The target is a fungal hemerythrin-like domain-containing protein.

Target sequence: MEQEGVPKCDETSKAAAPEKEEQDVPKMSAQEFRVYNRMAEHMDYFHENFRQSWNLLYDACKSNKRPQGMSIRSFLSVGEQFAHHLTIHHTIEEEHIFPVLARKMPAFKAELELLTQHKQIHKGLDKFELYLKQCRSGEKELRLEELKGVMETFGTVLWQHLDDEVKQLRAENMRKYWSVDEMRRMPM

Starting minibinder sequence: GMERIERILKRLLRFLAKNADLFRRVFRFVIRLIDDVDDDDDDDSEEEREENRERLLQALSFFFNEISFLIGFKIRQIIEEFEEDE

In silico complex, binder last:
Amino acid sequence: MEQEGVPKCDETSKAAAPEKEEQDVPKMSAQEFRVYNRMAEHMDYFHENFRQSWNLLYDACKSNKRPQGMSIRSFLSVGEQFAHHLTIHHTIEEEHIFPVLARKMPAFKAELELLTQHKQIHKGLDKFELYLKQCRSGEKELRLEELKGVMETFGTVLWQHLDDEVKQLRAENMRKYWSVDEMRRMPM
Amino acid sequence: GMERIERILKRLLRFLAKNADLFRRVFRFVIRLIDDVDDDDDDDSEEEREENRERLLQALSFFFNEISFLIGFKIRQIIEEFEEDE
């Protein structure tokens, strides 16, 4: 699904290069693939929920119209749920998941791209939460064009991050860093 | 035997205590979601009330799945660490 207003290919980035010439390592068995891909599939489950919430909110902003039958209170609740869940998800990753992966995988180290994306996302997410809080208290009237502007402060980085993390966790990449036995013993 | 199980349980309980703020944050948010549904029931159409209940159930399931993932992740880590120490 292509999302208007947030740059994203409507196809996977796998439309890129053809099959590699060196044919790299021997292909994984189906059982090995499931072991190596387990983390990516798990994270993509959570990430798809974030995409769905983002689309609901952002589509309303683009059309300047709340979803049919949804009250302002319910709409604000969707936004608040999205922000709280994303914060919890990233807190779990930063404190418990990424440190394990960072033992061997540079992409998960504290000063590199994935954690920088978290920081950038949360700067915008803080403004997003504040705006919703002001709307809920009546300090501000909800104006979807204003909300759109706030969402756009972090939307591009969020969508890029949701893809970048899962790309690092895919079986083809995990195999570069972990043996099958290590993956089976990894907390996952 | 029992000494090993006790140490595993201690490690798990310490992990839960160390992350009490995370669990408290989740619980406070869930309570707020429940309160929002109750308020909507007073003012809203039957269709809106049903949709709000569905969203509440989805939110509860989603937070439960996230917490279960973390706890399962930690339990496995603890067990693997004891097996390596053998």

Every structure and binding effect described here is a computational prediction, not a measurement.

The first variant makes two edits to the binder, F15L and A59D. F15 in helix 1 rests on target H96, and A59 in helix 2 grazes target Q81. Is it correct to say that it outperforms the template, meaning the best design so far?

Result: Incorrect; it is predicted to underperform. D59 hydrogen-bonds to target Q81 and H85, but L15 does not hold H96, and binder V26 leaves target I88. The new bonds may not repay the cost of partly burying a charge, though either edit could be responsible.

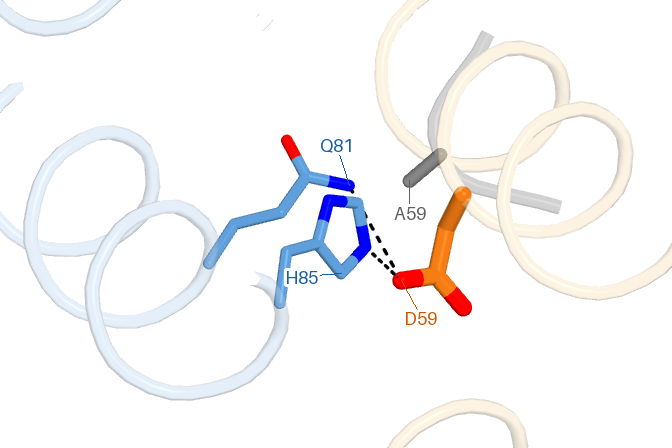
A59D beside target Q81 and H85, with the old side chain gray, the new one orange and target residues blue. In every panel, a dashed line is a polar contact in that particular model; some don't hold up in repeat predictions, and the text doesn't count them.

Binder N65, in helix 2, hydrogen-bonds to target Y45 and leans on F46. Weaker or stronger: the binder with N65F?

Result: Neither, as modelled, so the template stays. F65 lies against both target rings, and this aromatic contact probably offsets the lost hydrogen bond.

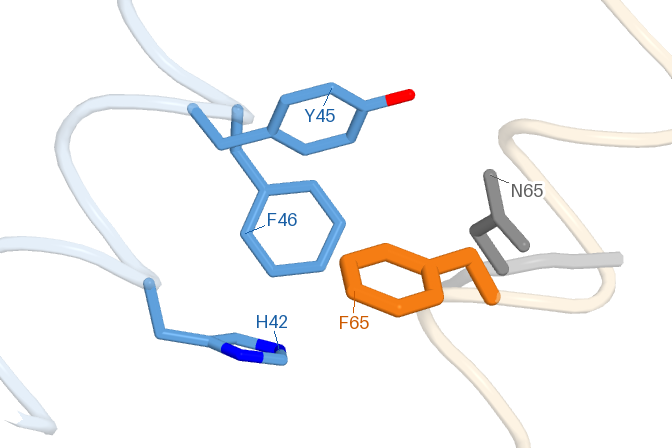
N65F with target H42, Y45 and F46.

Binder E51 has no lasting contact with the target, while E66, midway along helix 2, touches target F46, H89 and I92 and hydrogen-bonds to H89. How does E51D with E66D look for binding?

Result: Unremarkable, with predicted binding about unchanged. D51 stays out of contact, and D66 keeps the same partners while adding a hydrogen bond to target H85. A shorter acid seems adequate in this setting, but the edits are not kept.

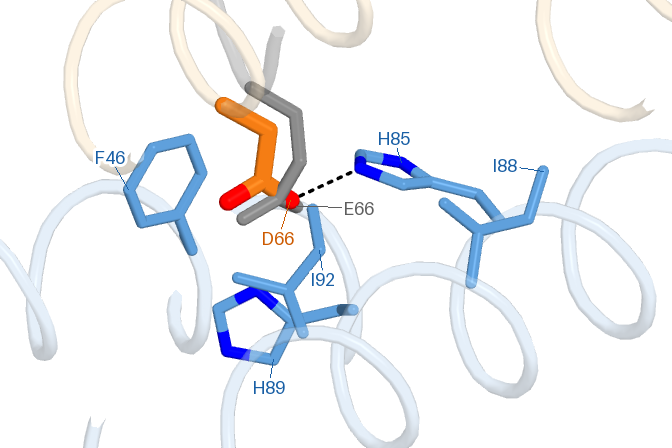
E66D among target F46, H85, I88, H89 and I92.

F15L again alters the ring resting on target H96, and E66M replaces the acid bonded to target H89. Should this variant bind worse than the template?

Result: Yes, it is expected to bind worse. L15 loses H96, and M66 touches target F46, H85, I88 and H89 without hydrogen-bonding. The histidines plausibly prefer a polar partner, although the effect of M66 is not isolated.

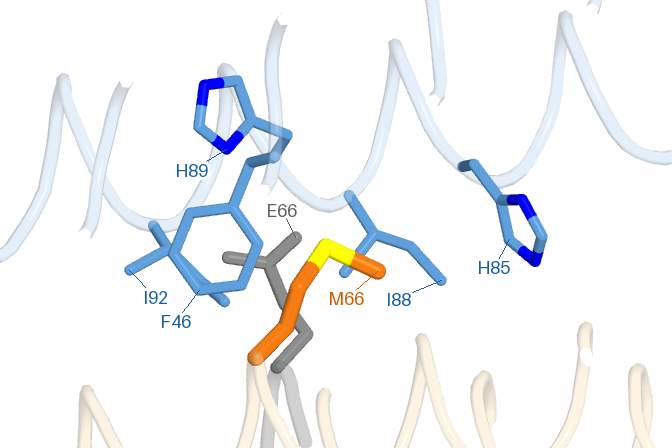
E66M among target F46, H85, I88, H89 and I92.

F15G removes the side chain that meets target H96 altogether. Is it correct to say that this variant outperforms the template?

Result: Incorrect; predicted performance is on par. The contact disappears, but elsewhere on helix 1, N19 bonds to target E95, L22 reaches target T91 and R32 pairs with target E80. These gains may compensate. The ring appears dispensable, so its loss alone is a poor explanation for the F15L variants.

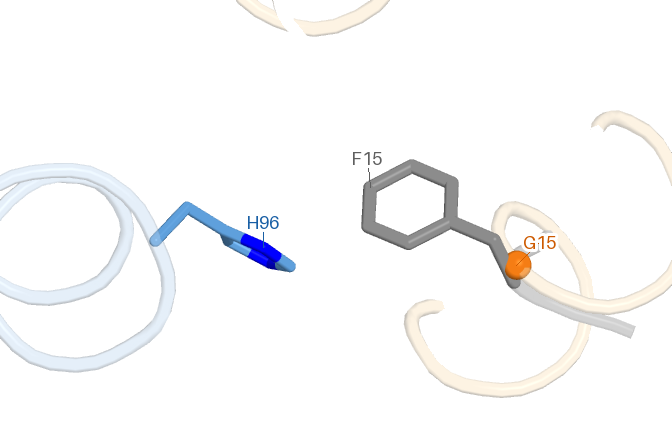
F15G beside target H96.

Binder R55 in helix 2 only brushes target M70, S74 and V78, while E66 bonds to target H89. Weaker or stronger: the binder with R55E and E66Y?

Result: Far weaker in the prediction, with no reliable placement on the target and hence no contacts to interpret. Tyrosine may be too bulky for the acid's site, and the charge reversal at 55 could also contribute.

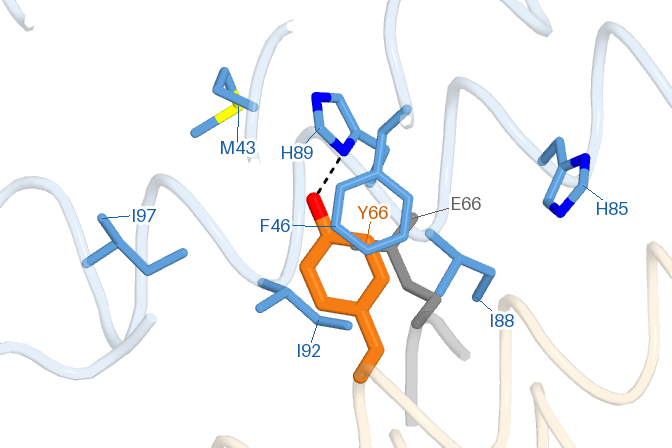
E66Y with target M43, F46, H85, I88, H89, I92 and I97.

F15I puts a branched side chain where the ring meets target H96, and E66F puts a ring where the acid meets target H89. How does this pair look for binding?

Result: Very poor; predicted binding deteriorates sharply, and the binder's position becomes uncertain. Since position 15 tolerates even glycine, and both variants with a ring at 66 fare badly, suspicion falls on E66F without proving it responsible.

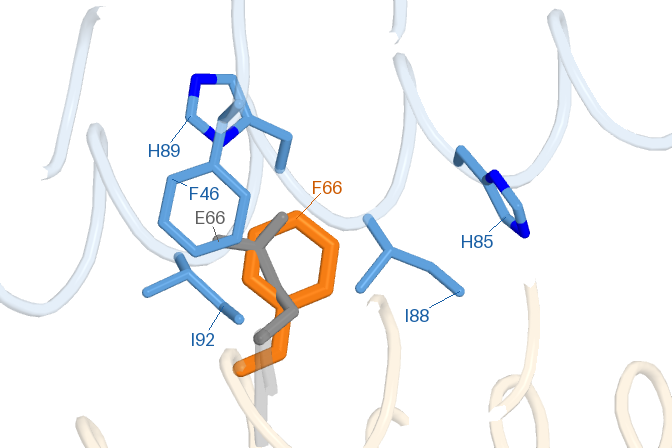
E66F among target F46, H85, I88, H89 and I92.

Binder V26 in helix 1 touches target I88, and F69 in helix 2 nestles among target H42, M43, F46, I97 and M188. Should the variant with V26P and F69Y bind worse than the template?

Result: Yes, worse by prediction, and no dependable bound arrangement emerges. Proline could disrupt helix 1, or the tyrosine hydroxyl could sit badly in a mostly nonpolar pocket.

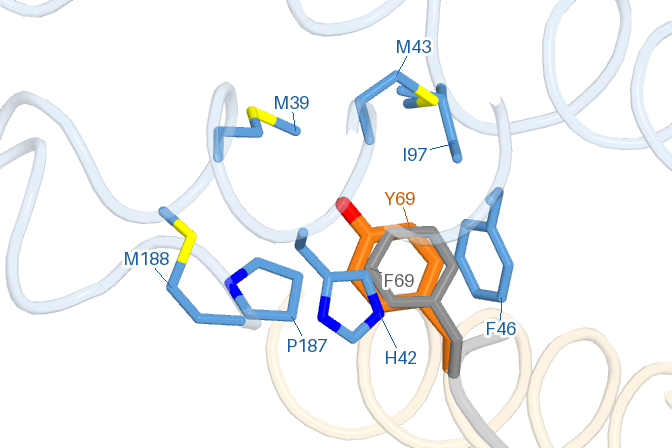
F69Y with target M39, H42, M43, F46, I97, P187 and M188.

Binder F29 in helix 1 lies across target E80, Q81 and H84. Is it correct to say that the F29Q variant outperforms the template?

Result: Incorrect; the two are computed to be about level, and F29 stays. Q29 touches only H84 but hydrogen-bonds to it. This polar patch seems to accept an amide as readily as a ring.

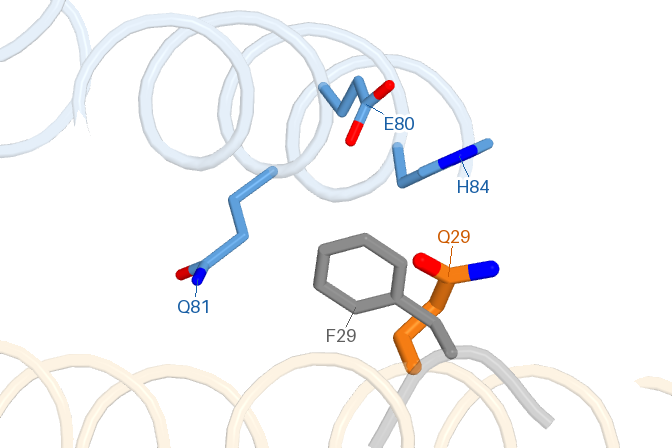
F29Q beside target E80, Q81 and H84.

Binder L33 in helix 1 has no persistent target partner, and N65 bonds to target Y45 next to F46. Weaker or stronger: the binder with L33M and N65D?

Result: Stronger, as predicted, and both edits enter the template. M33 reaches target Q81, while D65 keeps the bond to Y45 and lies against both Y45 and F46. Methionine's reach may help, as may a carboxylate's ability to accept a hydrogen bond from tyrosine, but the credit cannot be divided.

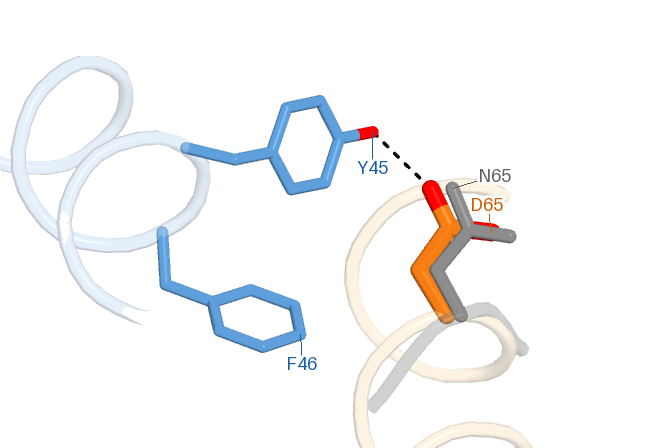
N65D beside target Y45 and F46.

In helix 2 of this template, L70 covers target I92 and H96. R76 touches target M188 and bonds to its backbone, close to the like charge of target R38. How does L70S with R76M look for binding?

Result: Very poor; modelled binding falls steeply. S70 hardly reaches its former partners, and M76 lies against target R185 and M186. Binder F69 also loses target M43, and D39 loses its salt bridge to target R73. Stripping nonpolar cover from I92 is a plausible cause, though M76 may share the blame.

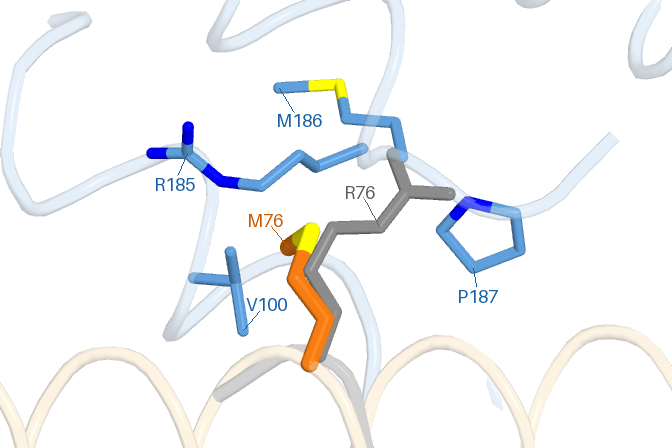
R76M with target V100, R185, M186 and P187, the old binder laid onto the new pose.

Binder L22 in helix 1 touches target I88, and D41, in the loop between the helices, forms a salt bridge with target R73. Should the variant with L22Y and D41W bind worse than the template?

Result: Yes, the prediction is worse. Y22 spreads over target I88, T91 and I92, and W41 lies against R73, giving up the charge pair. Binder N19 and R32 also lose their hydrogen bonds to target H96 and H84. The added bulk apparently does not repay these polar losses.

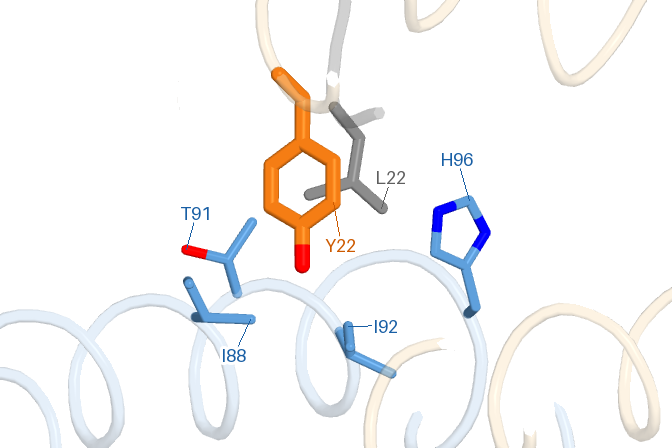
L22Y with target I88, T91, I92 and H96.

R76G removes the binder arginine that bonds to the backbone of target M188 and sits near target R38. Is it correct to say that this variant outperforms the template?

Result: Correct; it is predicted to do better and becomes the template. G76 only skims target R185 and P187, while binder E83 gains a salt bridge to target R185 and binder R32 gains one to target E80. Relief from charge repulsion and crowding probably outweighs the lost bond. R76M also removed the charge, so that variant's decline more likely reflects L70S or methionine's bulk.

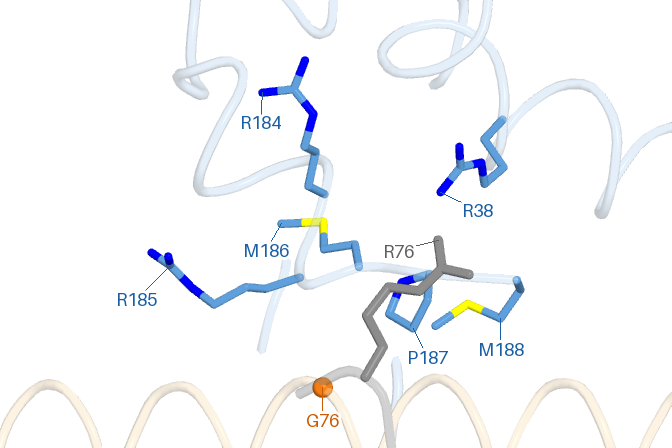
R76G with target R38, R184, R185, M186, P187 and M188.

In helix 2, binder F62 now touches target Y45, N49 and H85, and binder E80 rests against target R185. Weaker or stronger: the binder with F62N and E80A?

Result: Stronger in the model, and both edits are carried forward. N62 hydrogen-bonds to N49 and still touches H85, A80 retains R185, and binder F63 picks up target I88. An amide may suit these polar neighbours better than a ring does, although neither edit is tested alone.

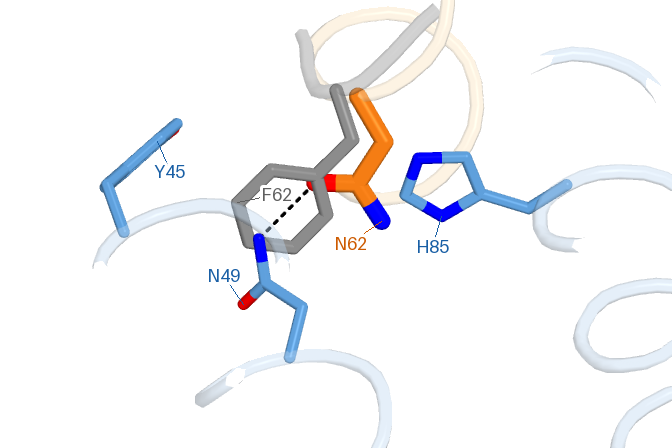
F62N with target Y45, N49 and H85.

Binder G1, at the chain's start, has no regular target contact. E66 now touches target F46, H85 and H89, hydrogen-bonding to both histidines. How does G1S with E66D look for binding?

Result: Poor; predicted binding deteriorates. S1 stays out of contact, and D66 keeps both hydrogen bonds but lies less snugly against H85. Binder L22 leaves target I88, and D36 loses a salt bridge to target R136. The shorter acid may shift how the binder sits.

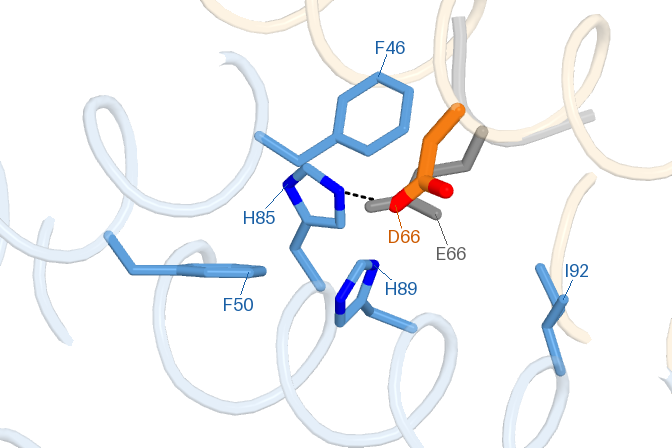
E66D among target F46, F50, H85, H89 and I92.

In helix 2, binder K74 has no settled target partner, and Q77 lightly brushes target V100, R103 and R185. Should the variant with K74M and Q77D bind worse than the template?

Result: Yes, it is expected to be far worse. M74 reaches target I92 and H96, D77 holds no contact, and binder L22 and D36 again lose target I88 and R136. These changes do not explain so large a drop, and neither edit can be singled out.

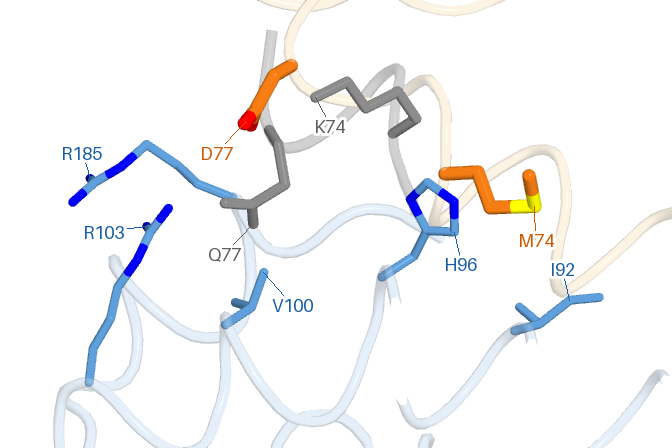
K74M and Q77D with target I92, H96, V100, R103 and R185.

E66D, on its own, shortens the binder acid that bonds to target H85 and H89. Is it correct to say that this variant outperforms the template?

Result: Incorrect; it underperforms in the prediction. D66 again keeps the hydrogen bonds but loses the close fit against H85, and binder L22 leaves target I88. E66D alone is therefore enough to account for the decline seen with G1S. It was tolerated alongside E51D in the starting design, so the value of glutamate's extra length seems to depend on the surrounding residues.

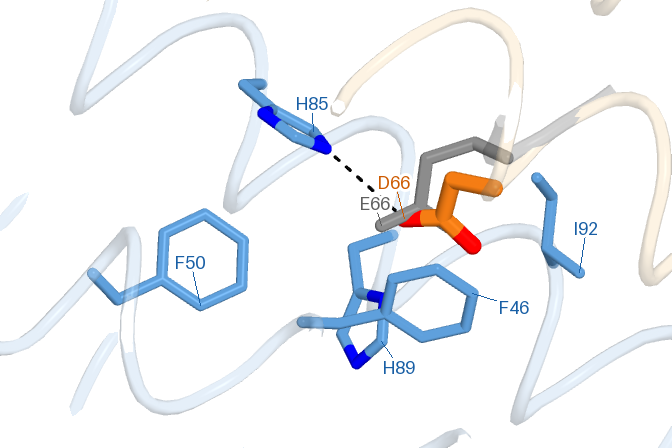
E66D with target F46, F50, H85, H89 and I92.

The best design overall carries L33M, F62N, N65D, R76G and E80A, and is predicted, in a confidently modelled complex, to bind far better than the starting design.

Final sequence: GMERIERILKRLLRFLAKNADLFRRVFRFVIRMIDDVDDDDDDDSEEEREENRERLLQALSNFFDEISFLIGFKIGQIIAEFEEDE

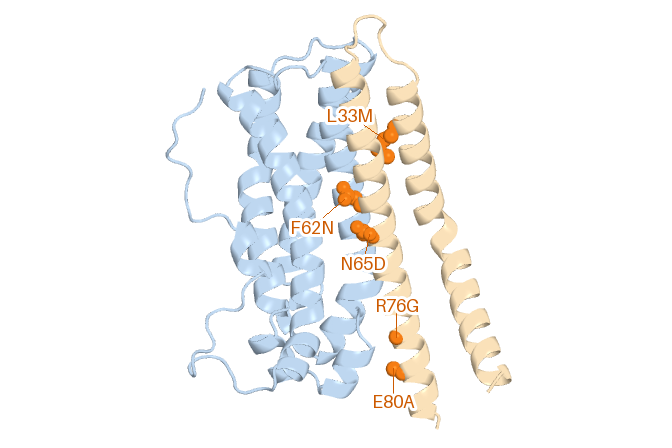
The whole final complex, with the target pale blue, the binder pale orange and the side chains that differ from the start as orange spheres.

For this target, the predictions favor a binder whose helix 2 combines nonpolar cover with well-placed polar groups. Binder F69 fills the pocket of target H42, M43, F46 and I97, L70 covers target I92 and H96, and F73 meets target I97, V100 and M186, though none is tested in isolation. Beside them, the preferred side chains are glutamate at 66 for target H85 and H89, asparagine at 62 for target N49, and aspartate at 65 for target Y45. Near target R38 and R185, glycine at 76 is favored over arginine, with a small residue at 80 and an acid at 83.

On helix 1, binder L22 and V26 cover target I88 and M33 reaches target Q81, while positions 15 and 29 are more forgiving. Acids in and just before the loop suit target R73 and R136.

The predictions argue against shortening E66 in the final design. Less firmly, because the edits came in pairs, they also argue against nonpolar or aromatic residues at 66, serine at 70, proline in helix 1, tyrosine at 69, large rings at 22 and 41, and K74M with Q77D. Added contact alone does not reliably improve predicted binding; the side chain's chemistry has to match its neighbours.